The target is a helix-turn-helix transcriptional regulator from Clostridioides difficile.

Target sequence: NGYKRQHVLYAWRNNMEYKKQLFVDIGKRLKICRNELNLTQEEFAEILGISLTYYGQIERGMNGPSLEKILLLYLKLNIDPTYLITGKVFYNLDVDVLLENCQSDKKHAFEQLIKNAINLLK

Starting minibinder sequence: SERDERARRETVAQFRGMSPEDQAETARLAERALGSLARQIRSSRDPDERRILQGLYDILVAVVKASQ

All structures and binding outcomes here are computed predictions, with no affinity measurements behind them.

With leucine in place of binder Asp22, predicted binding is essentially unchanged from the starting design. This helix 2 position keeps its contact with target Ala109 and adds target Lys106. Binder Met18 and Thr26 lose packing nearby, which may offset the gain, and the mutation is not kept.

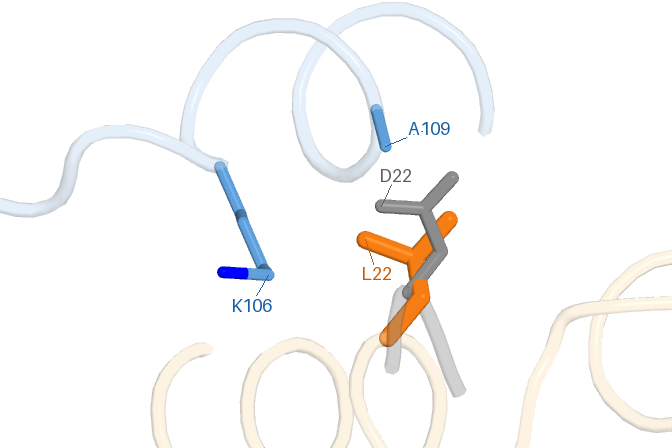
Leucine (orange) in place of binder Asp22 (gray), with target Lys106 and Ala109 (blue). These views use one predicted model apiece and draw its polar contacts as dashes; the text counts only contacts that most of the models share.

A design with alanine in place of binder Arg3, lysine in place of Gln14, serine in place of Ala33 and lysine in place of Arg51 ranks far worse than the start. Originally, the two arginines hydrogen-bond to the target's C-terminal backbone, Gln14 hydrogen-bonds to target Asn116, and Ala33 rests against target Leu98. The mutant cannot be placed reliably on the target, so loss of these contacts is only a possible explanation.

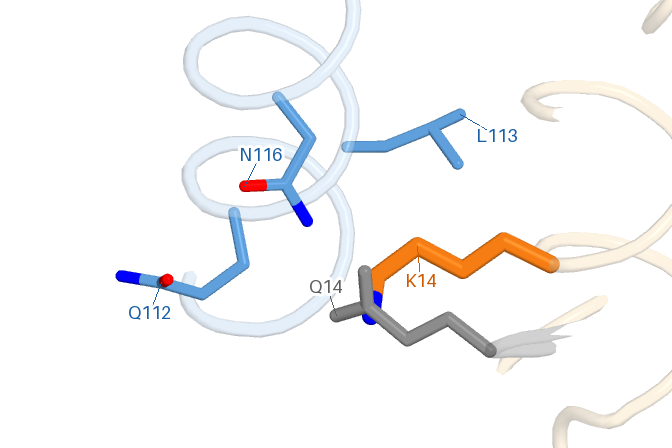
Lysine in place of binder Gln14, with target Gln112, Leu113 and Asn116.

Serine in place of Thr26, in binder helix 2, ranks about level with the start. Both side chains touch target Phe110, suggesting that the threonine methyl group is dispensable. Threonine stays.

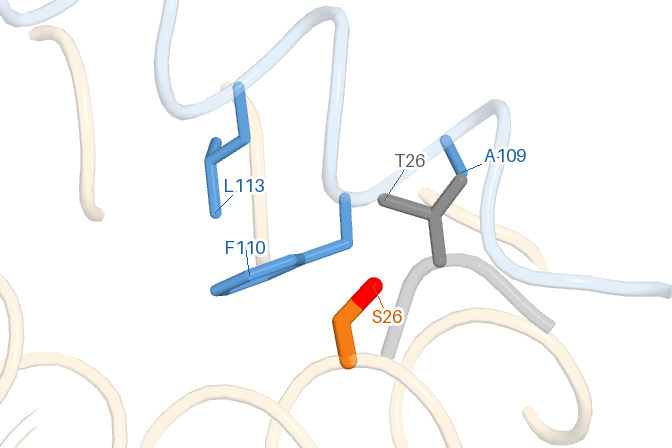
Serine in place of binder Thr26, with target Ala109, Phe110 and Leu113.

Tyrosine in place of Glu10, in binder helix 1, leaves predicted affinity about the same. The ring lies against target Leu120, as the glutamate does, and finds no additional partner. It is not adopted.

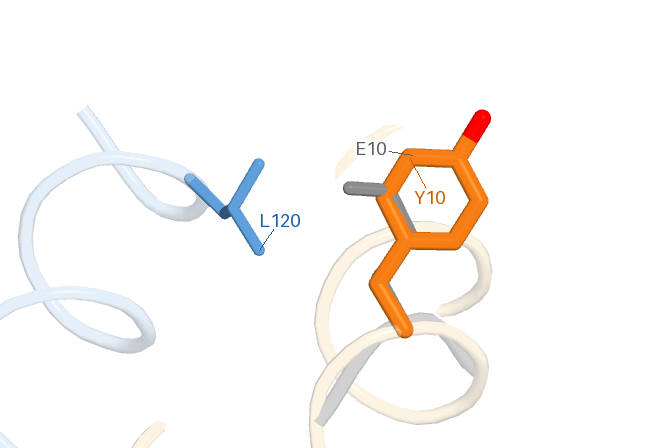
Tyrosine in place of binder Glu10, with target Leu120.

Combining glutamine in place of binder Arg3, leucine in place of Phe15, isoleucine in place of Glu49 and tryptophan in place of Leu60 greatly reduces predicted binding. Gln3 hydrogen-bonds to the target's C-terminal backbone but lacks the arginine's packing, while position 15 still only grazes target Leu113. Position 49 shifts from target Tyr91 to Val89, and Trp60 reaches beyond target Ile114 to Phe110 and Leu113. Binder Met18 loses its packing, perhaps displaced by the bulky ring, although no single mutation can be blamed. The start remains the best design so far.

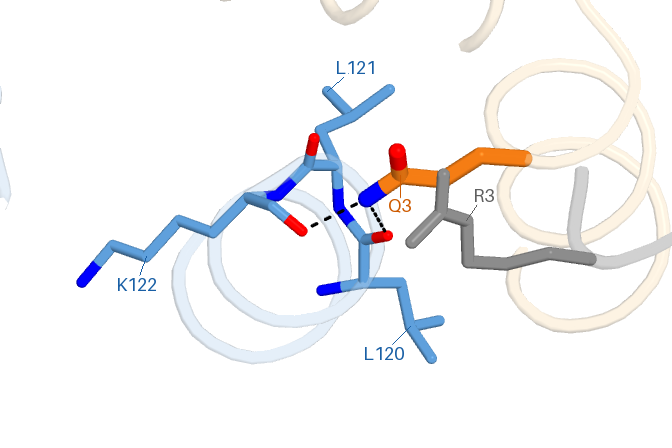
Glutamine in place of binder Arg3, with target Leu120, Leu121 and Lys122.

With arginine in place of each of binder Ala24, Ser36 and Gln40, and alanine in place of Ile59, the design performs much like the start in silico. Arg36 exchanges a hydrogen bond to the backbone of target Leu98 for a salt bridge with target Glu100, while the other new arginines make little or no contact. Ala59 gives up packing against target Leu121. Gains and losses may cancel, and the set is dropped.

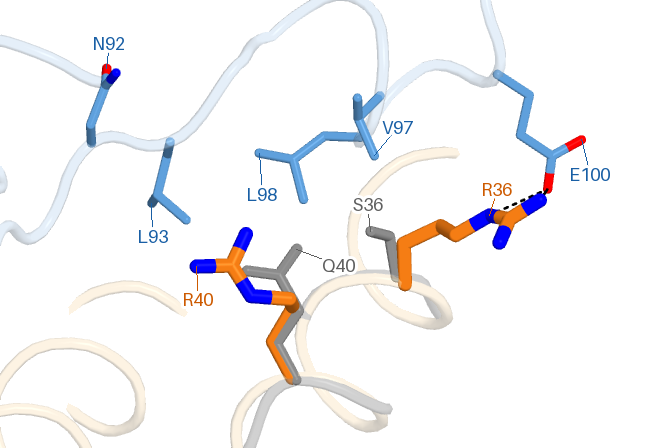
Arginines in place of binder Ser36 and Gln40, with the old binder overlaid on the new pose beside target Asn92, Leu93, Val97, Leu98 and Glu100.

A design carrying serine in place of binder Ala30, threonine in place of Ser36, methionine in place of Gln40 and asparagine in place of Ile52 outperforms the start in silico. In helix 2, Thr36 keeps the backbone hydrogen bond to target Leu98 and adds a hydrogen bond to target Glu100, whereas Ser30 and Met40 make only glancing contact. In helix 3, position 52 moves from the fringe of the target's C-terminus onto target Phe90, and binder Asp46, in the preceding loop, gains a salt bridge with target Lys88. The individual contributions cannot be separated, and all four mutations are carried forward.

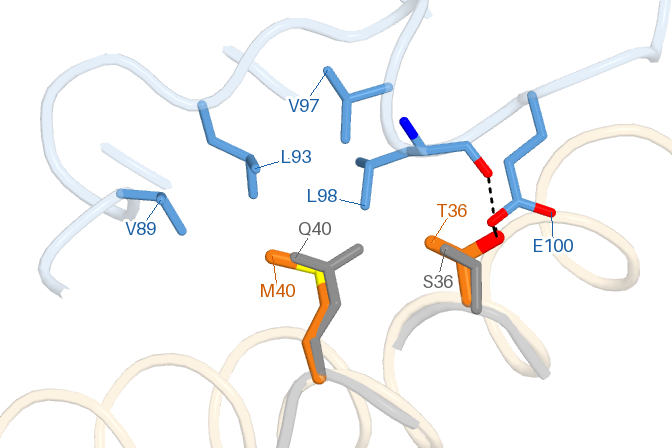
Threonine in place of binder Ser36 and methionine in place of Gln40, with the old binder overlaid on the new pose beside target Val89, Leu93, Val97, Leu98 and Glu100.

Arginine in place of binder Ser43 is expected to enhance affinity over the best design so far. The serine, at the end of helix 2, has no stable partner. Arginine packs against target Ile32 and Tyr83 and forms a salt bridge with target Glu36, so its long aliphatic stem and charged tip both appear useful. Although binder Thr36 loses contact with target Glu100, the mutation is kept.

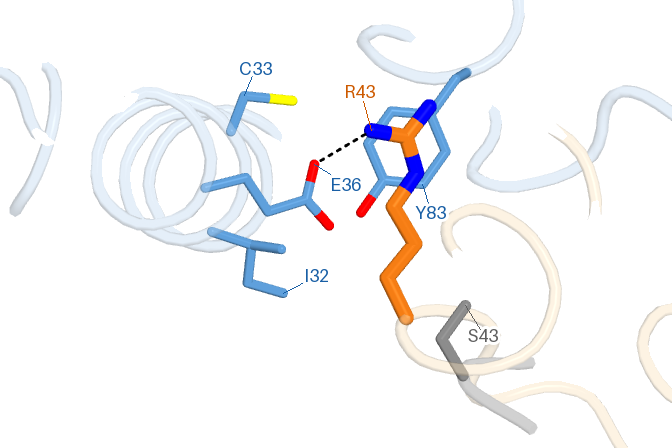
Arginine in place of binder Ser43, with target Ile32, Cys33, Glu36 and Tyr83.

With alanine in place of both binder Arg32 and Ser44, valine in place of Ala33 and isoleucine in place of Asn52, predicted affinity is far lower. Shortening Arg32 removes its packing and backbone hydrogen bond with target Leu99, and Ile52 leaves target Phe90 and Tyr91 for Leu121. Val33 adds contact with target Phe110, while position 44 stays unengaged. The salt bridge from binder Arg39 to target Glu100 also disappears. Lost polar contacts plausibly contribute to the drop, and none of the mutations is retained.

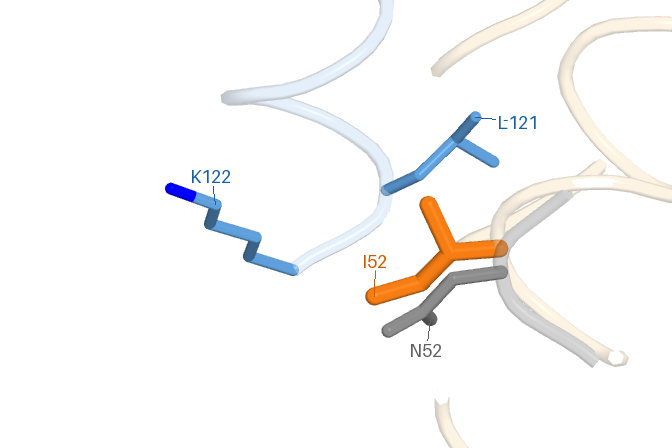
Isoleucine in place of binder Asn52, with the old binder overlaid on the new pose beside target Leu121 and Lys122.

Threonine in place of Gln14, in binder helix 1, leaves predicted binding effectively unchanged. The shorter side chain still meets target Leu113 but loses the hydrogen bond to target Asn116, which therefore seems to add little. Glutamine remains.

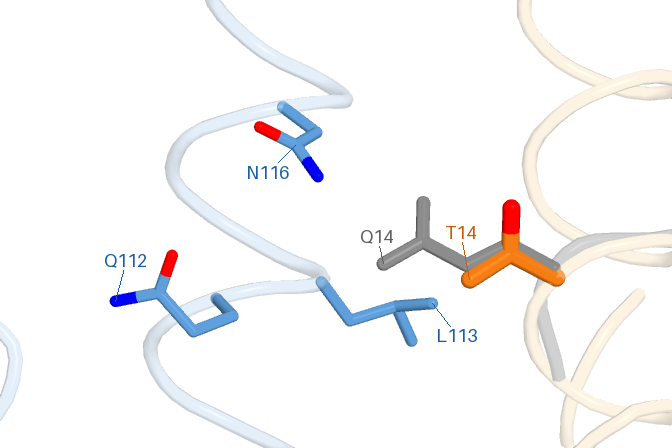
Threonine in place of binder Gln14, with target Gln112, Leu113 and Asn116.

Isoleucine in place of binder Ser30 ranks alongside the best design so far. A marginal contact between helix 2 and target Phe110 becomes nonpolar packing, but binder Val63 loses contact with target Leu113, possibly cancelling the benefit. Serine is retained.

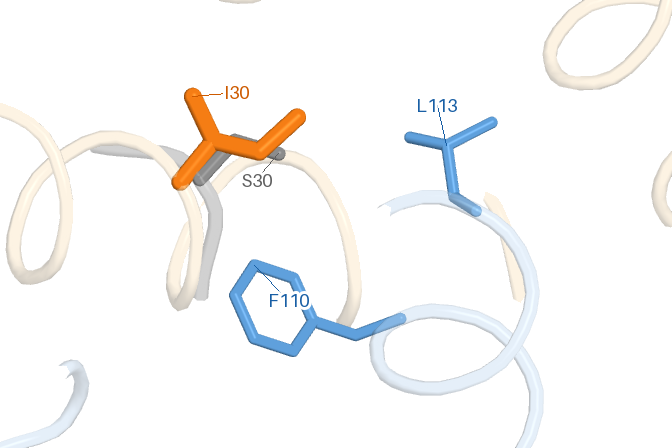
Isoleucine in place of binder Ser30, with target Phe110 and Leu113.

A design with leucine in place of binder Glu10, arginine in place of Glu21, glutamine in place of Leu37 and serine in place of Asn52 underperforms in silico. Arg21 turns a salt bridge with target Lys106 into a close approach of like charges, and Gln37 sets a polar group against target Leu98. Ser52 keeps target Phe90 but loses a hydrogen bond to Tyr91, while Leu10 preserves contact with target Leu120. Repulsion, mismatched polarity or the lost bond could each matter, and the set is discarded.

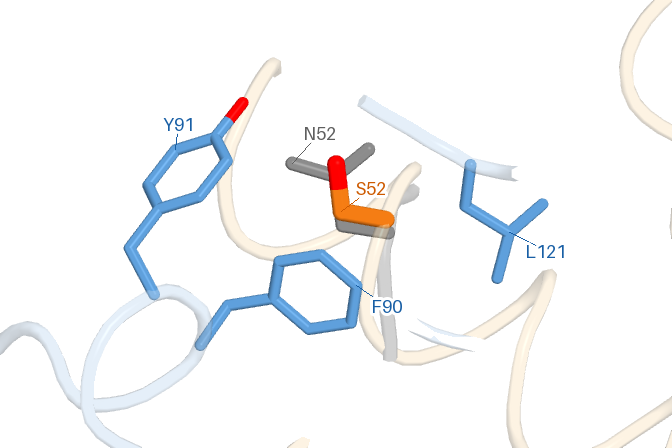
Serine in place of binder Asn52, with target Phe90, Tyr91 and Leu121.

With methionine in place of binder Thr26, predicted binding is improved. Threonine packs only against target Phe110, whereas the longer, flexible methionine spans target Lys106, Ala109 and Phe110. Binder Asp22 also gains a salt bridge with target Lys106, and binder Arg28 a hydrogen bond to the backbone of target Gln103. These gains apparently outweigh lost packing by binder Met18, and this becomes the best design so far.

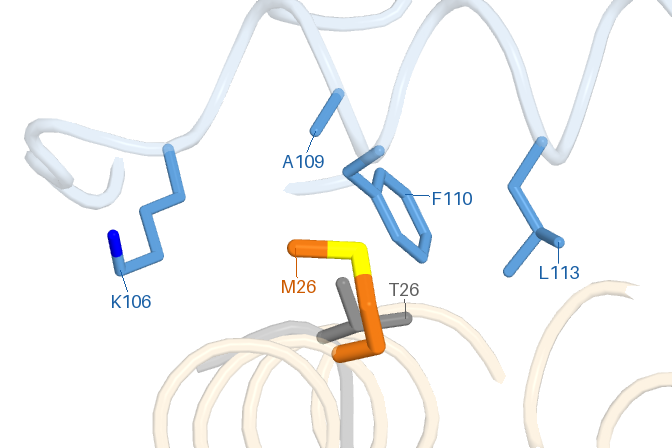
Methionine in place of binder Thr26, with target Lys106, Ala109, Phe110 and Leu113.

Histidine in place of Arg28, in binder helix 2, has no clear effect on predicted affinity. It merely brushes target Cys102 and lacks the backbone hydrogen bond to target Gln103, suggesting that this bond is of minor value. The mutation is not kept.

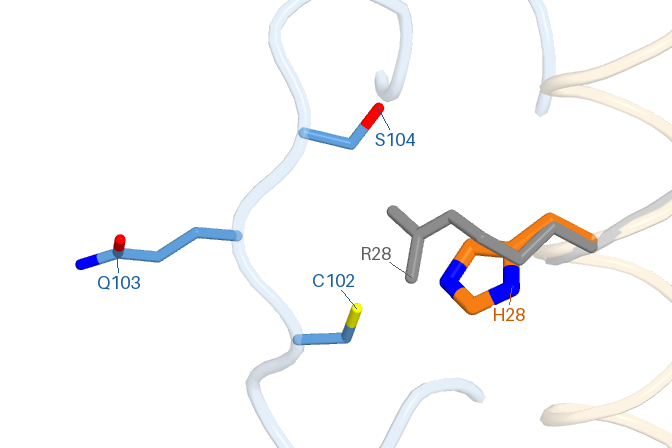
Histidine in place of binder Arg28, with target Cys102, Gln103 and Ser104.

Tryptophan in place of Leu56, in binder helix 3, is expected to reduce affinity sharply. Leucine sits lightly among target Phe90, Leu93, Ile114, Ala117, Ile118 and Leu121. Tryptophan presses against target Tyr91, Leu93 and Ile118, but binder Met40, Arg43 and Glu49 lose interactions with target Val89, Tyr83 and Phe90, respectively. The ring may be too large for this hollow and wedge the neighboring surfaces apart. Leucine stays.

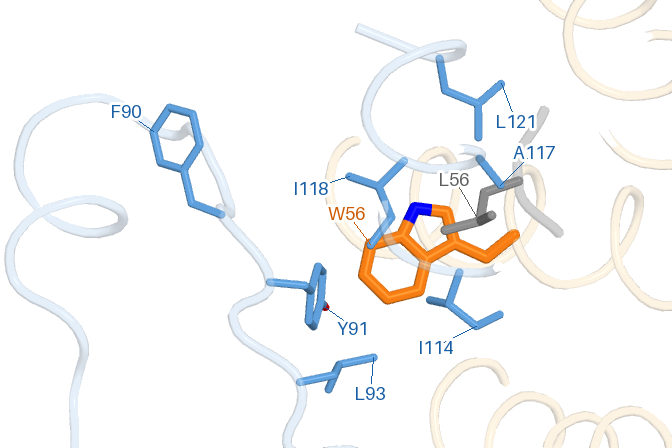
Tryptophan in place of binder Leu56, with target Phe90, Tyr91, Leu93, Ile114, Ala117, Ile118 and Leu121.

Serine in place of binder Arg43, a return to the starting residue, ranks worse than the best design so far. Packing against target Ile32 and Tyr83 vanishes, along with the salt bridge to target Glu36. This supports a contribution from the arginine itself, which is retained.

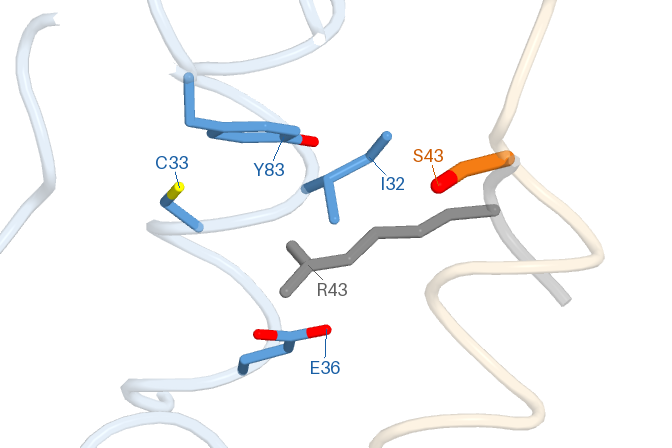
Serine in place of binder Arg43, with target Ile32, Cys33, Glu36 and Tyr83.

The best design overall ranks far better than the start and has a confidently modelled interface. Its new residues are Met26, Ser30, Thr36, Met40, Arg43 and Asn52.

Final minibinder sequence: SERDERARRETVAQFRGMSPEDQAEMARLSERALGTLARMIRRSRDPDERRNLQGLYDILVAVVKASQ

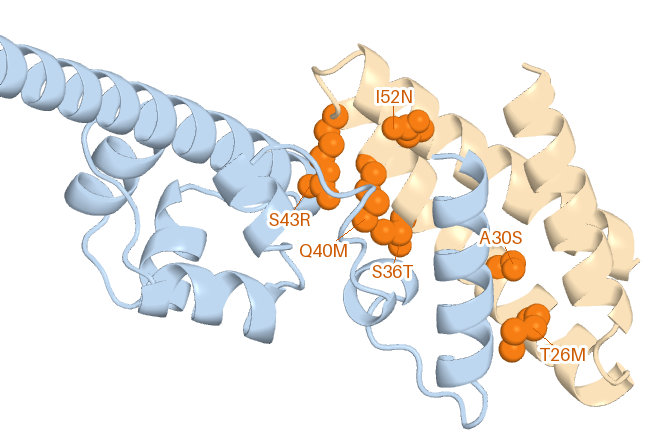
The final complex, with the target in pale blue, the binder in pale orange and side chains that differ from the start as orange spheres.

The predictions favor a binder that covers the target's nonpolar surface with moderately sized side chains. In binder helix 2, Leu29, Ala33 and Leu37 cover target Leu98, Leu99 and Phe110, while helices 1 and 3 meet the target helix from Leu113 to Leu121. The best-supported additions are a long, flexible nonpolar residue at binder position 26 and an arginine at 43 that reaches target Ile32, Glu36 and Tyr83. Binder Thr36 at the backbone of target Leu98, Met40 at target Val89 and Leu93, and Asn52 at target Phe90 are favored only as part of a group. The models also suggest keeping binder Arg32 and Arg39 near target Glu100, and acidic residues near target Lys88 and Lys106.

The predictions disfavor tryptophan at binder position 56 and serine at 43. Less certainly, since these mutations come in combinations, they argue against tryptophan at 60, positive charge at 21, a polar residue at 37, and shortening Arg3 or Arg32.